Target, a bacterial blue (type 1) copper domain protein: MRAQPTRQLRLTLALAALAAAGLARAEGGTIKGKVDATPPKWLEETVVYLKEVPGTYPPKSHALDQKGMRFVPHVMTVVVGDTVKFLNHDSLVHNVYSPDGEGYNLGSFKQDEERTYTFSKPGVYSQLCSIHPEMLGYVFVGQNPYASPVDKKGAYEIKGVPPGTYKLSVWNSHLKAPDKTVAVAAGKTLDESFSVKR

Starting minibinder, 89 residues: QELTPEELKAEARELMERNEALEEQFDEAELQRIVRELNRLRRQVPPGSPSDAKYEKAFRKLQAATTPEKRLFHVMEMTQILFRWARDQ

This is the structural model for those sequences.
């Protein structure tokens, strides 16, 4: 009986094809657009995000600074399980506390000192300074990394989105907009814009 | 007589300074005086508004809190709610 070399060759080609196909399918899609706010003063307190994207998202670390008597950036997005390092690059003592979730007070700390907090639950967490009441920031804690704050013109961009159908939502500190259902294709850019109001 | 938003902000800021002093050295009697002032200022916030609801929630947490640290934390929440409401007017 002869061995059939074509079966072995087909198996080898199939394994190579699967490997190449896997690498080619790593490409995600992009969602971008603009948010406009009524009234405009709340525009920069906006996050555009995908509600549910199945997957496992390893914890990451981020830095959130206190500089020029402000939280920098004013709005930050992170994922459940992530840790934020709160910095102080002012020559003044600052505090970090939040009334949201279970609540926390990280105490007061000097220039170049730092404190950390790990976010275990999704939600929006106000960041406050007990010493300087004008200081306010937001940490948006999502279930997935597909979220973008807006810039001062309301522009946003979410990259690397796996192909699929999702609910695209907007959070704003004072305003609302309806969700959108979006279909994302590999290597394609989808333009979706929102008007937040009320 | 009703306070202007700027006057309410100034009173809330003064209470923030008193809250900071309690963080350095806790005093339940002073905390109670601060709460009395906060409740007086709260009357300017429209009943049933989002800020009023947040204040009521923080006040209930204060009533349930048994440690100085937690009691002060909720008083800080109440104070910040009034400051931000006044700022946003």
């Amino acid at each position: 009986m002869r061995a059939q070399p074509t079966r072995q060759l087909r198996l080898t080609l199939a394994l190579a094809a699967l490997a190449a196909a896997g690498l080619a399918r790593a490409e995600g899609g992009t969602i971008k657009g603009k948010v406009d706010a009524t009234p405009p003063k709340w525009l920069e307190e906006t996050v555009v995000y995908l509600k549910e994207v199945p997957g496992t998202y390893p914890p990451k670390s981020h830095a959130l600074d206190q500089k020029g008597m402000r939280f920098v950036p004013h709005v930050m997005t992170v994922v459940v399980g992530d840790t934020v390092k709160f910095l102080n690059h002012d020559s003044l003592v600052h505090n970090v506390y939040s009334p949201d979730g279970e609540g926390y007070n990280l105490g007061s700390f000097k220039q170049d000192e730092e404190r950390t907090y790990t976010f275990s639950k999704p939600g929006v967490y106000s960041q406050l300074c007990s010493i300087h009441p004008e200081m306010l920031g937001y940490v948006f804690v999502g279930q997935n990394p597909y979220a973008s704050p807006v810039d001062k013109k309301g522009a946003y961009e979410i990259k690397g989105v796996p192909p699929g159908t999702y609910k695209l939502s907007v959070w704003n500190s004072h305003l609302k907009a309806p969700d959108k259902t979006v279909a994302v294709a590999a290597g394609k850019t989808l333009d979706e814009s929102f008007s937040v109001k009320r | 007589q009703e306070l202007t938003p700027e006057e309410l902000k100034a009173e809330a800021r003064e209470l923030m300074e008193r809250n900071e002093a309690l963080e350095e050295q806790f005093d339940e009697a002073e905390l109670q005086r601060i709460v009395r002032e906060l409740n007086r200022l709260r009357r300017q916030v429209p009943p049933g508004s989002p800020s009023d609801a947040k204040y009521e929630k923080a006040f209930r947490k204060l009533q349930a809190a048994t440690t100085p640290e937690k009691r002060l934390f909720h008083v800080m929440e109440m104070t910040q709610i009034l400051f931000r409401w006044a700022r946003d007017q």

The site on the target combines strand residues, including Y97, Y104, N105 and L128, with loop residues such as W42, P99, S130, P133 and E134. The binder meets it with helix 1 (R13, M16, E20, E23) and helix 4 (F73, M76, E77, Q80, F83, R84, D88). All structures and binding outcomes here are computed, not measured. Each binder mutant is compared with the parent sequence, meaning the best design so far.

F to L at position 83, in helix 4, is computed to be unfavorable. The ring of F83 rests on target P133 and E134, and leucine may cover this loop less well. The mutant cannot be placed reliably, so its contacts are unknown.

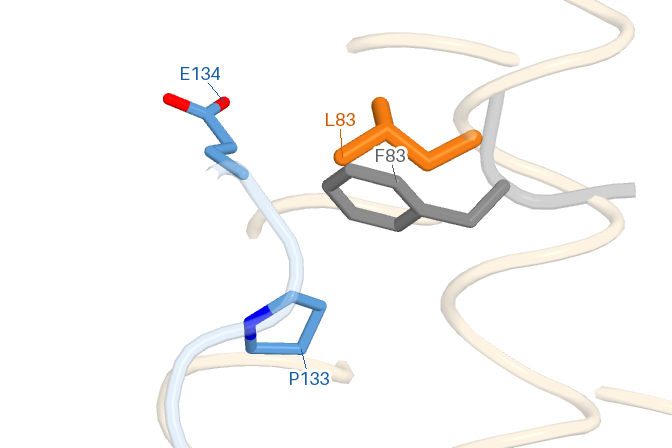
F to L at position 83, with the old side chain gray, the new one orange, and target P133 and E134 blue. These views use one predicted model apiece and draw its polar contacts as dashes; the discussion ignores those that don't recur across predictions.

F to Y at position 73, together with R to M at position 84, is disfavored by the calculation. In helix 4, F73 lies against target Y97, P99, G103, Y104 and N105, while R84 touches target L136 and hydrogen-bonds to Y138. No dependable pose emerges, and neither change can be blamed alone.

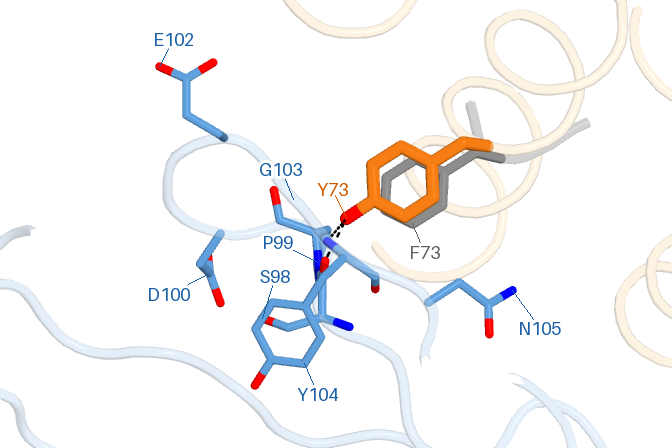
F to Y at position 73, near target P99, G103, Y104 and N105.

E to D at position 20, in helix 1, is predicted to destabilize the complex. E20 leans on target I131. Aspartate keeps the charge on a shorter arm and may lose that contact, though the mutant's pose is uncertain.

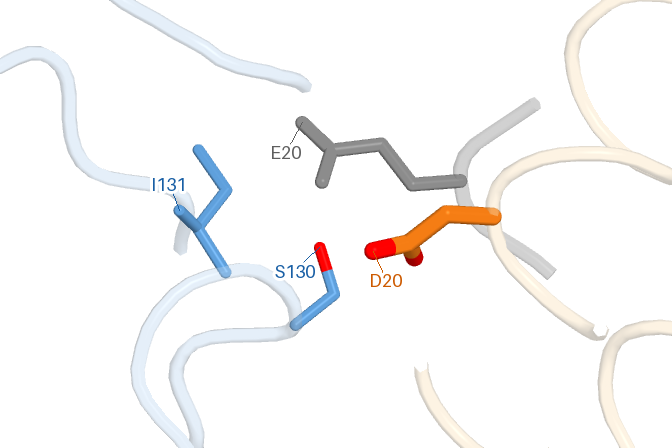
E to D at position 20, near target S130 and I131.

The calculation disfavors F to P at position 73. Proline removes the ring that lies between target Y97 and N105, and it can distort a helix. Either could matter, but there is no trustworthy pose to check.

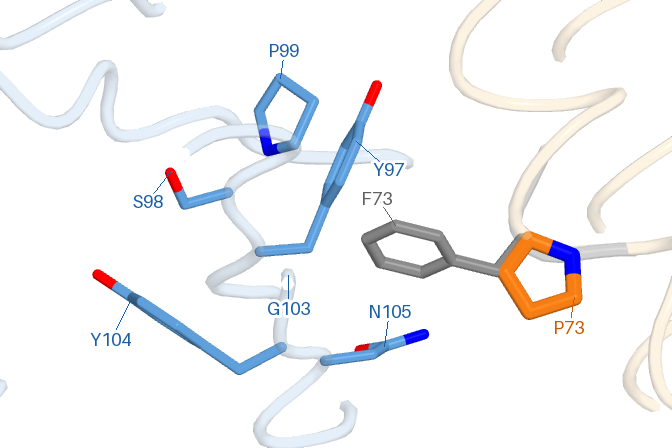
F to P at position 73, overlaid on the parent's pose near target Y97, Y104 and N105.

F to N at position 83 is computed to be unfavorable. Its placement is unresolved, but a small polar amide seems a poor substitute for a broad ring against target P133 and E134.

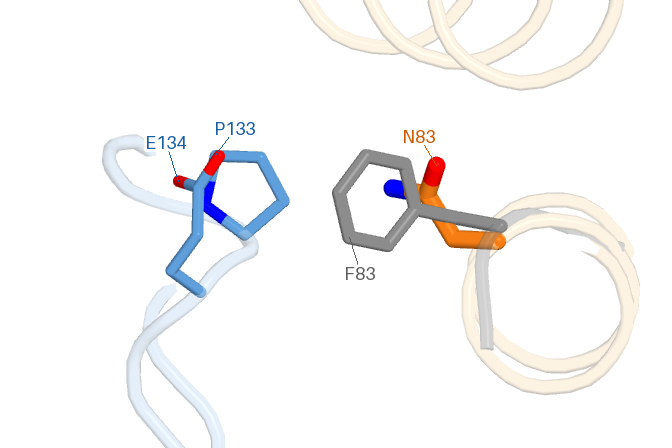
F to N at position 83, overlaid on the parent's pose near target P133 and E134.

R to Q at position 84 is predicted to stabilize the complex greatly. Arginine contacts target L136 and hydrogen-bonds to Y138, whereas glutamine only grazes target L128 and L136. New contacts do not explain the gain, which may come from removing a charge beside these leucines. This mutant becomes the parent sequence.

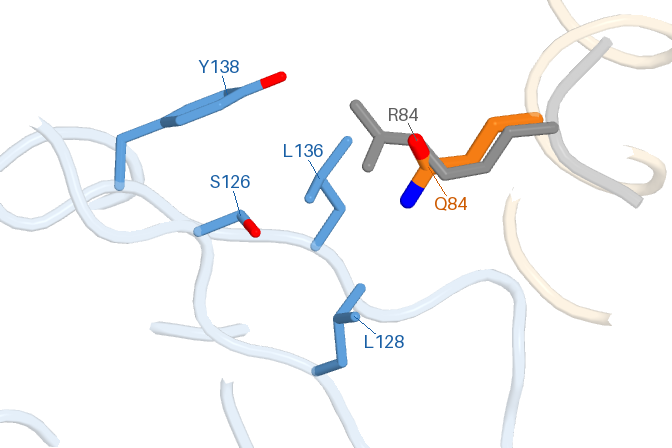
R to Q at position 84, near target L128, L136 and Y138.

On this background, E to D at position 20 is disfavored by the calculation. Contact with target I131 gives way to a faint touch on S130, suggesting that the shorter acid loses packing and gets little in return.

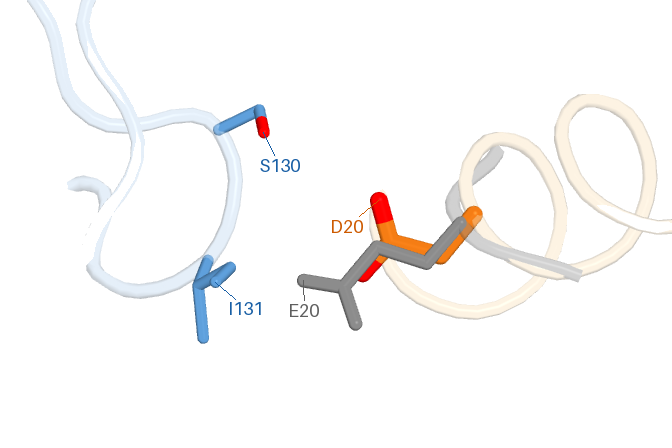
E to D at position 20, beside target S130 and I131.

E to N at position 20 is computed to be favorable. Asparagine trades contact with target I131 for a hydrogen bond to the backbone of target S130. It is about the size of aspartate, so its neutral amide, which can donate a hydrogen bond, probably makes the difference. N20 is kept.

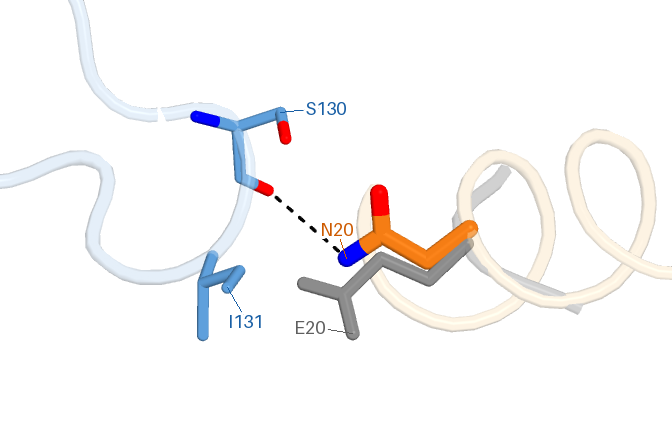
E to N at position 20, beside target S130 and I131.

The calculation favors E to A at position 17 combined with E to V at position 77. Position 17, in helix 1, has no lasting target contact in either form. V77 sits on target P99 as glutamate does, and its hydrocarbon may suit that ring better. Binder M76 gains target S130, while F73 loses target P99. Both changes carry forward, their separate contributions unknown.

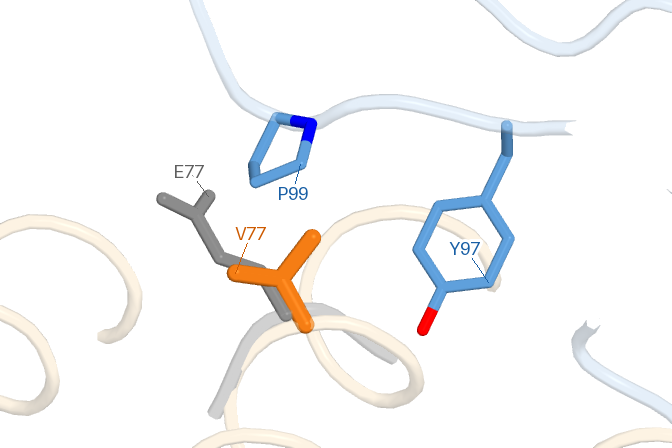
E to V at position 77, near target Y97 and P99.

R to K at position 87, in helix 4, is computed to be neutral. Arginine's hydrogen bond to the backbone of target E134 gives way to a glancing contact, so that bond appears dispensable. The parent sequence stands.

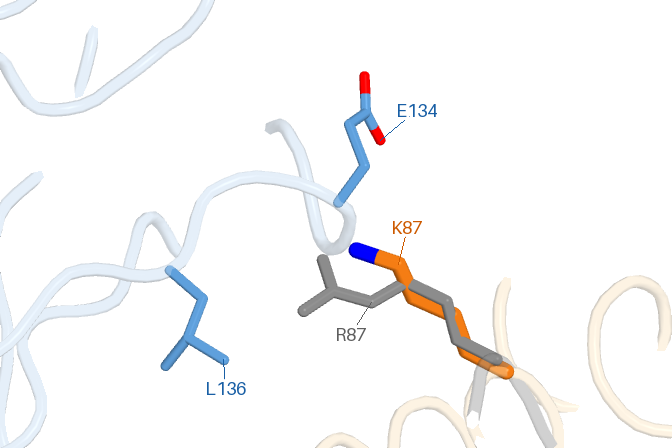
R to K at position 87, near target E134 and L136.

F to A at position 83 with D to Y at position 88 is predicted to destabilize the complex severely. Alanine loses target E134 and scarcely reaches P133. At the end of helix 4, Y88 still meets target W42 but lacks the hydrogen bonds of D88 to target K41 and H174. Losing the ring fits the other results at position 83, though both changes may contribute.

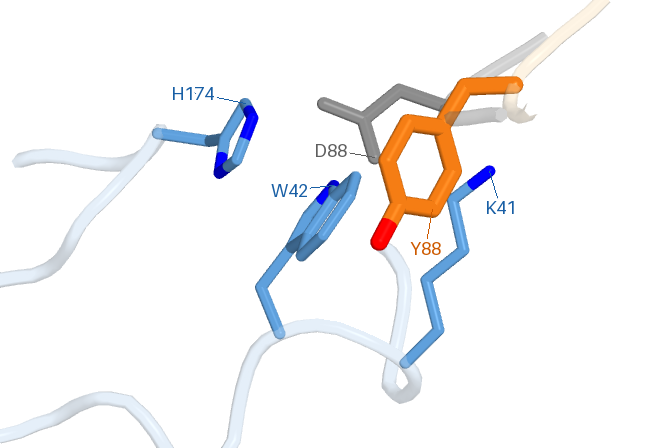
D to Y at position 88, near target K41, W42 and H174.

Predicted stability is about the same after R to M at position 13 and Q to F at position 84. Position 13 exchanges its salt bridge with target E134 for contact with P133, and F84 settles against target L128 and L136. Added nonpolar packing may offset the lost ion pair, or both effects may be small. Neither change is kept.

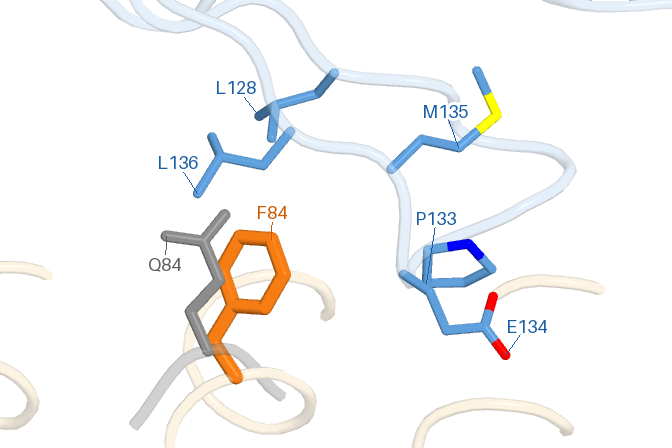
Q to F at position 84, near target L128, P133 and L136.

M to A at position 76 with R to E at position 87 is neither favored nor disfavored by the calculation. M76 lies on target Y97 and S130, whereas alanine only brushes Y97. E87 loses the bond to the target E134 backbone. The thinner contacts do not explain the even result, and the parent sequence stays.

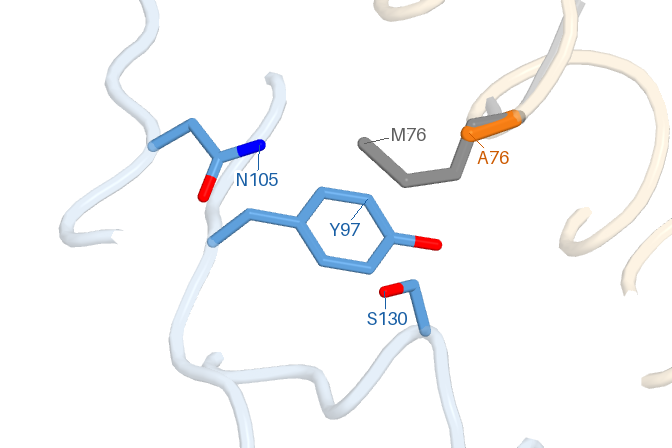
M to A at position 76, near target Y97, N105 and S130.

R to A at position 71 is computed to make little difference. This fits a helix 4 position where neither side chain consistently reaches the target. R71 is retained.

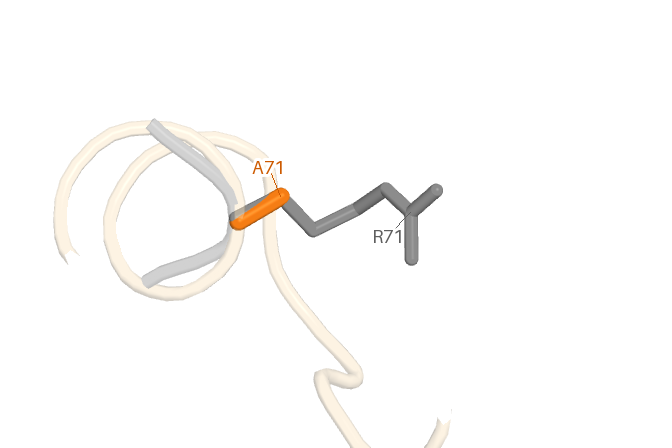
R to A at position 71, with no target residue close enough to draw.

R to K at position 43 with Q to G at position 80 is predicted to stabilize the complex. Position 43, in helix 2, has no persistent target contact either way. Q80 lies against target L128 and P133 and hydrogen-bonds to the P133 backbone, while glycine merely skims target Y97. Binder Q84 now takes over the L128 contact and the backbone bond, and binder M76 gains target N105. Glycine may let helix 4 settle closer, although its effect is not isolated. Both changes enter the parent sequence.

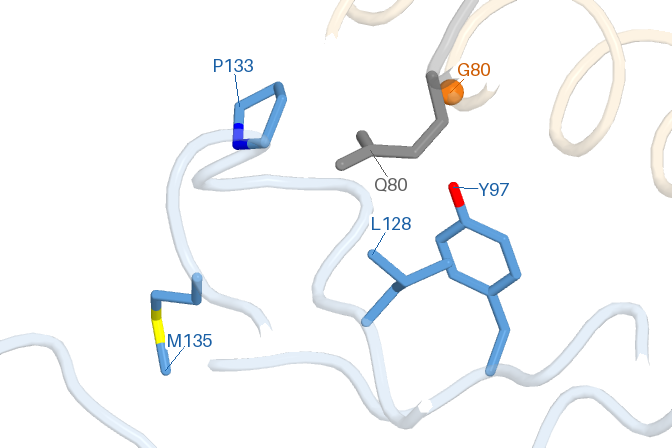
Q to G at position 80, near target Y97, L128, P133 and M135.

The calculation is indifferent to E to Q at position 23. In the parent sequence this helix 1 glutamate hardly reaches target N105, so glutamine gives up little by losing touch. The change is not adopted.

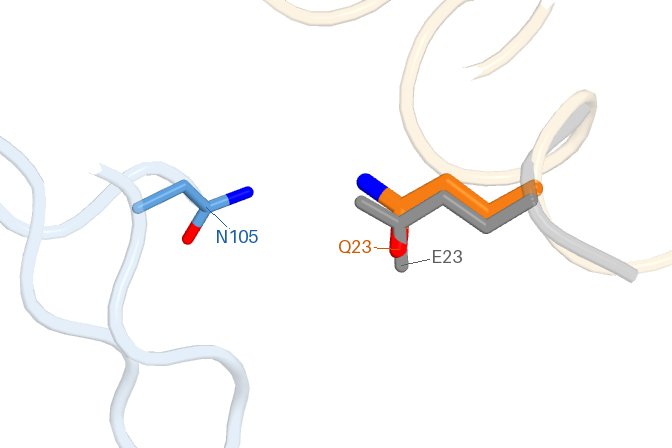
E to Q at position 23, near target N105.

F to S at position 73 is computed to be highly unfavorable. The ring's contacts with target Y97, G103, Y104 and N105 shrink to a trace at N105, and the binder shifts. M76 leaves target Y97 and S130, and F83 leaves target E134. A new salt bridge from binder K54 to target D100 does not compensate, suggesting that F73 anchors the helix.

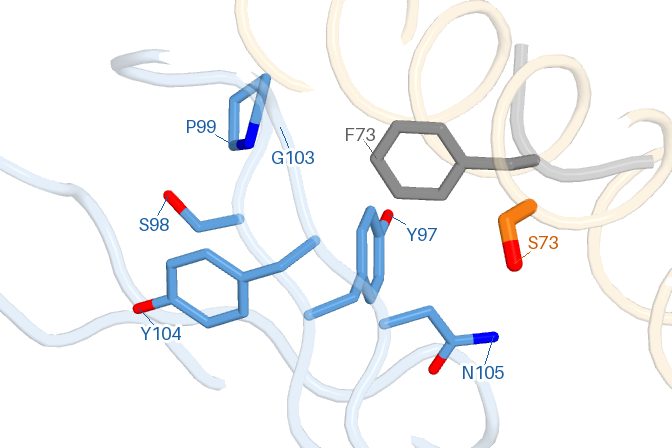
F to S at position 73, near target Y97, G103, Y104 and N105.

M to R at position 16 with Q to R at position 84 is strongly disfavored by the calculation. R16 keeps methionine's contact with target S130 and adds hydrogen bonds to target Y97 and the backbone of C129 and S130. R84 lies on target L128 and L136 but loses the bond to P133. The earlier single change at position 84 makes R84 a likely cause, though burying R16 could also be costly.

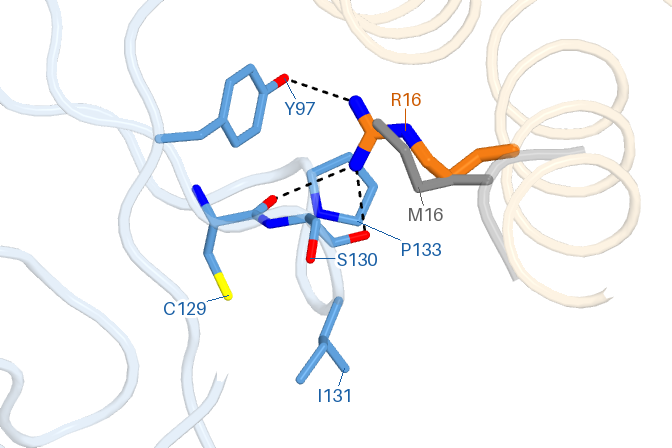
M to R at position 16, near target Y97, C129 and S130.

The best design carries A17, N20, K43, V77, G80 and Q84. It has a confidently modelled interface and is computed to be far more favorable than the start: QELTPEELKAEARELMARNNALEEQFDEAELQRIVRELNRLRKQVPPGSPSDAKYEKAFRKLQAATTPEKRLFHVMVMTGILFQWARDQ

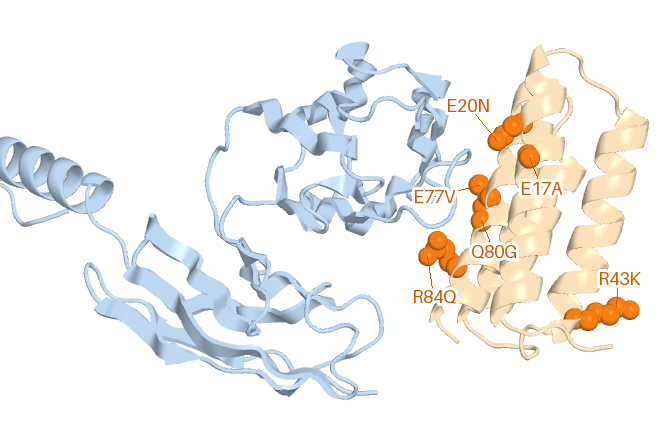
The final complex, with the target pale blue, the binder pale orange, and side chains that differ from the start as orange spheres.

Against this target, the predictions favor two phenylalanines on binder helix 4: F73 against target Y97 and G103 to N105, and F83 against target P133 and E134. They also favor neutral amides that reach the target backbone, with binder N20 bonding to S130 and binder Q84 to P133. Valine at position 77, over target P99, and glycine at position 80 are favored too, though each only as part of a pair. Binder R13 and D88 supply polar contacts whose individual value is untested, while positions 23, 71 and 87 tolerate the changes tried. The predictions argue against smaller side chains at positions 73 and 83, an acid at position 20, and arginine at position 84 beside the target's leucines.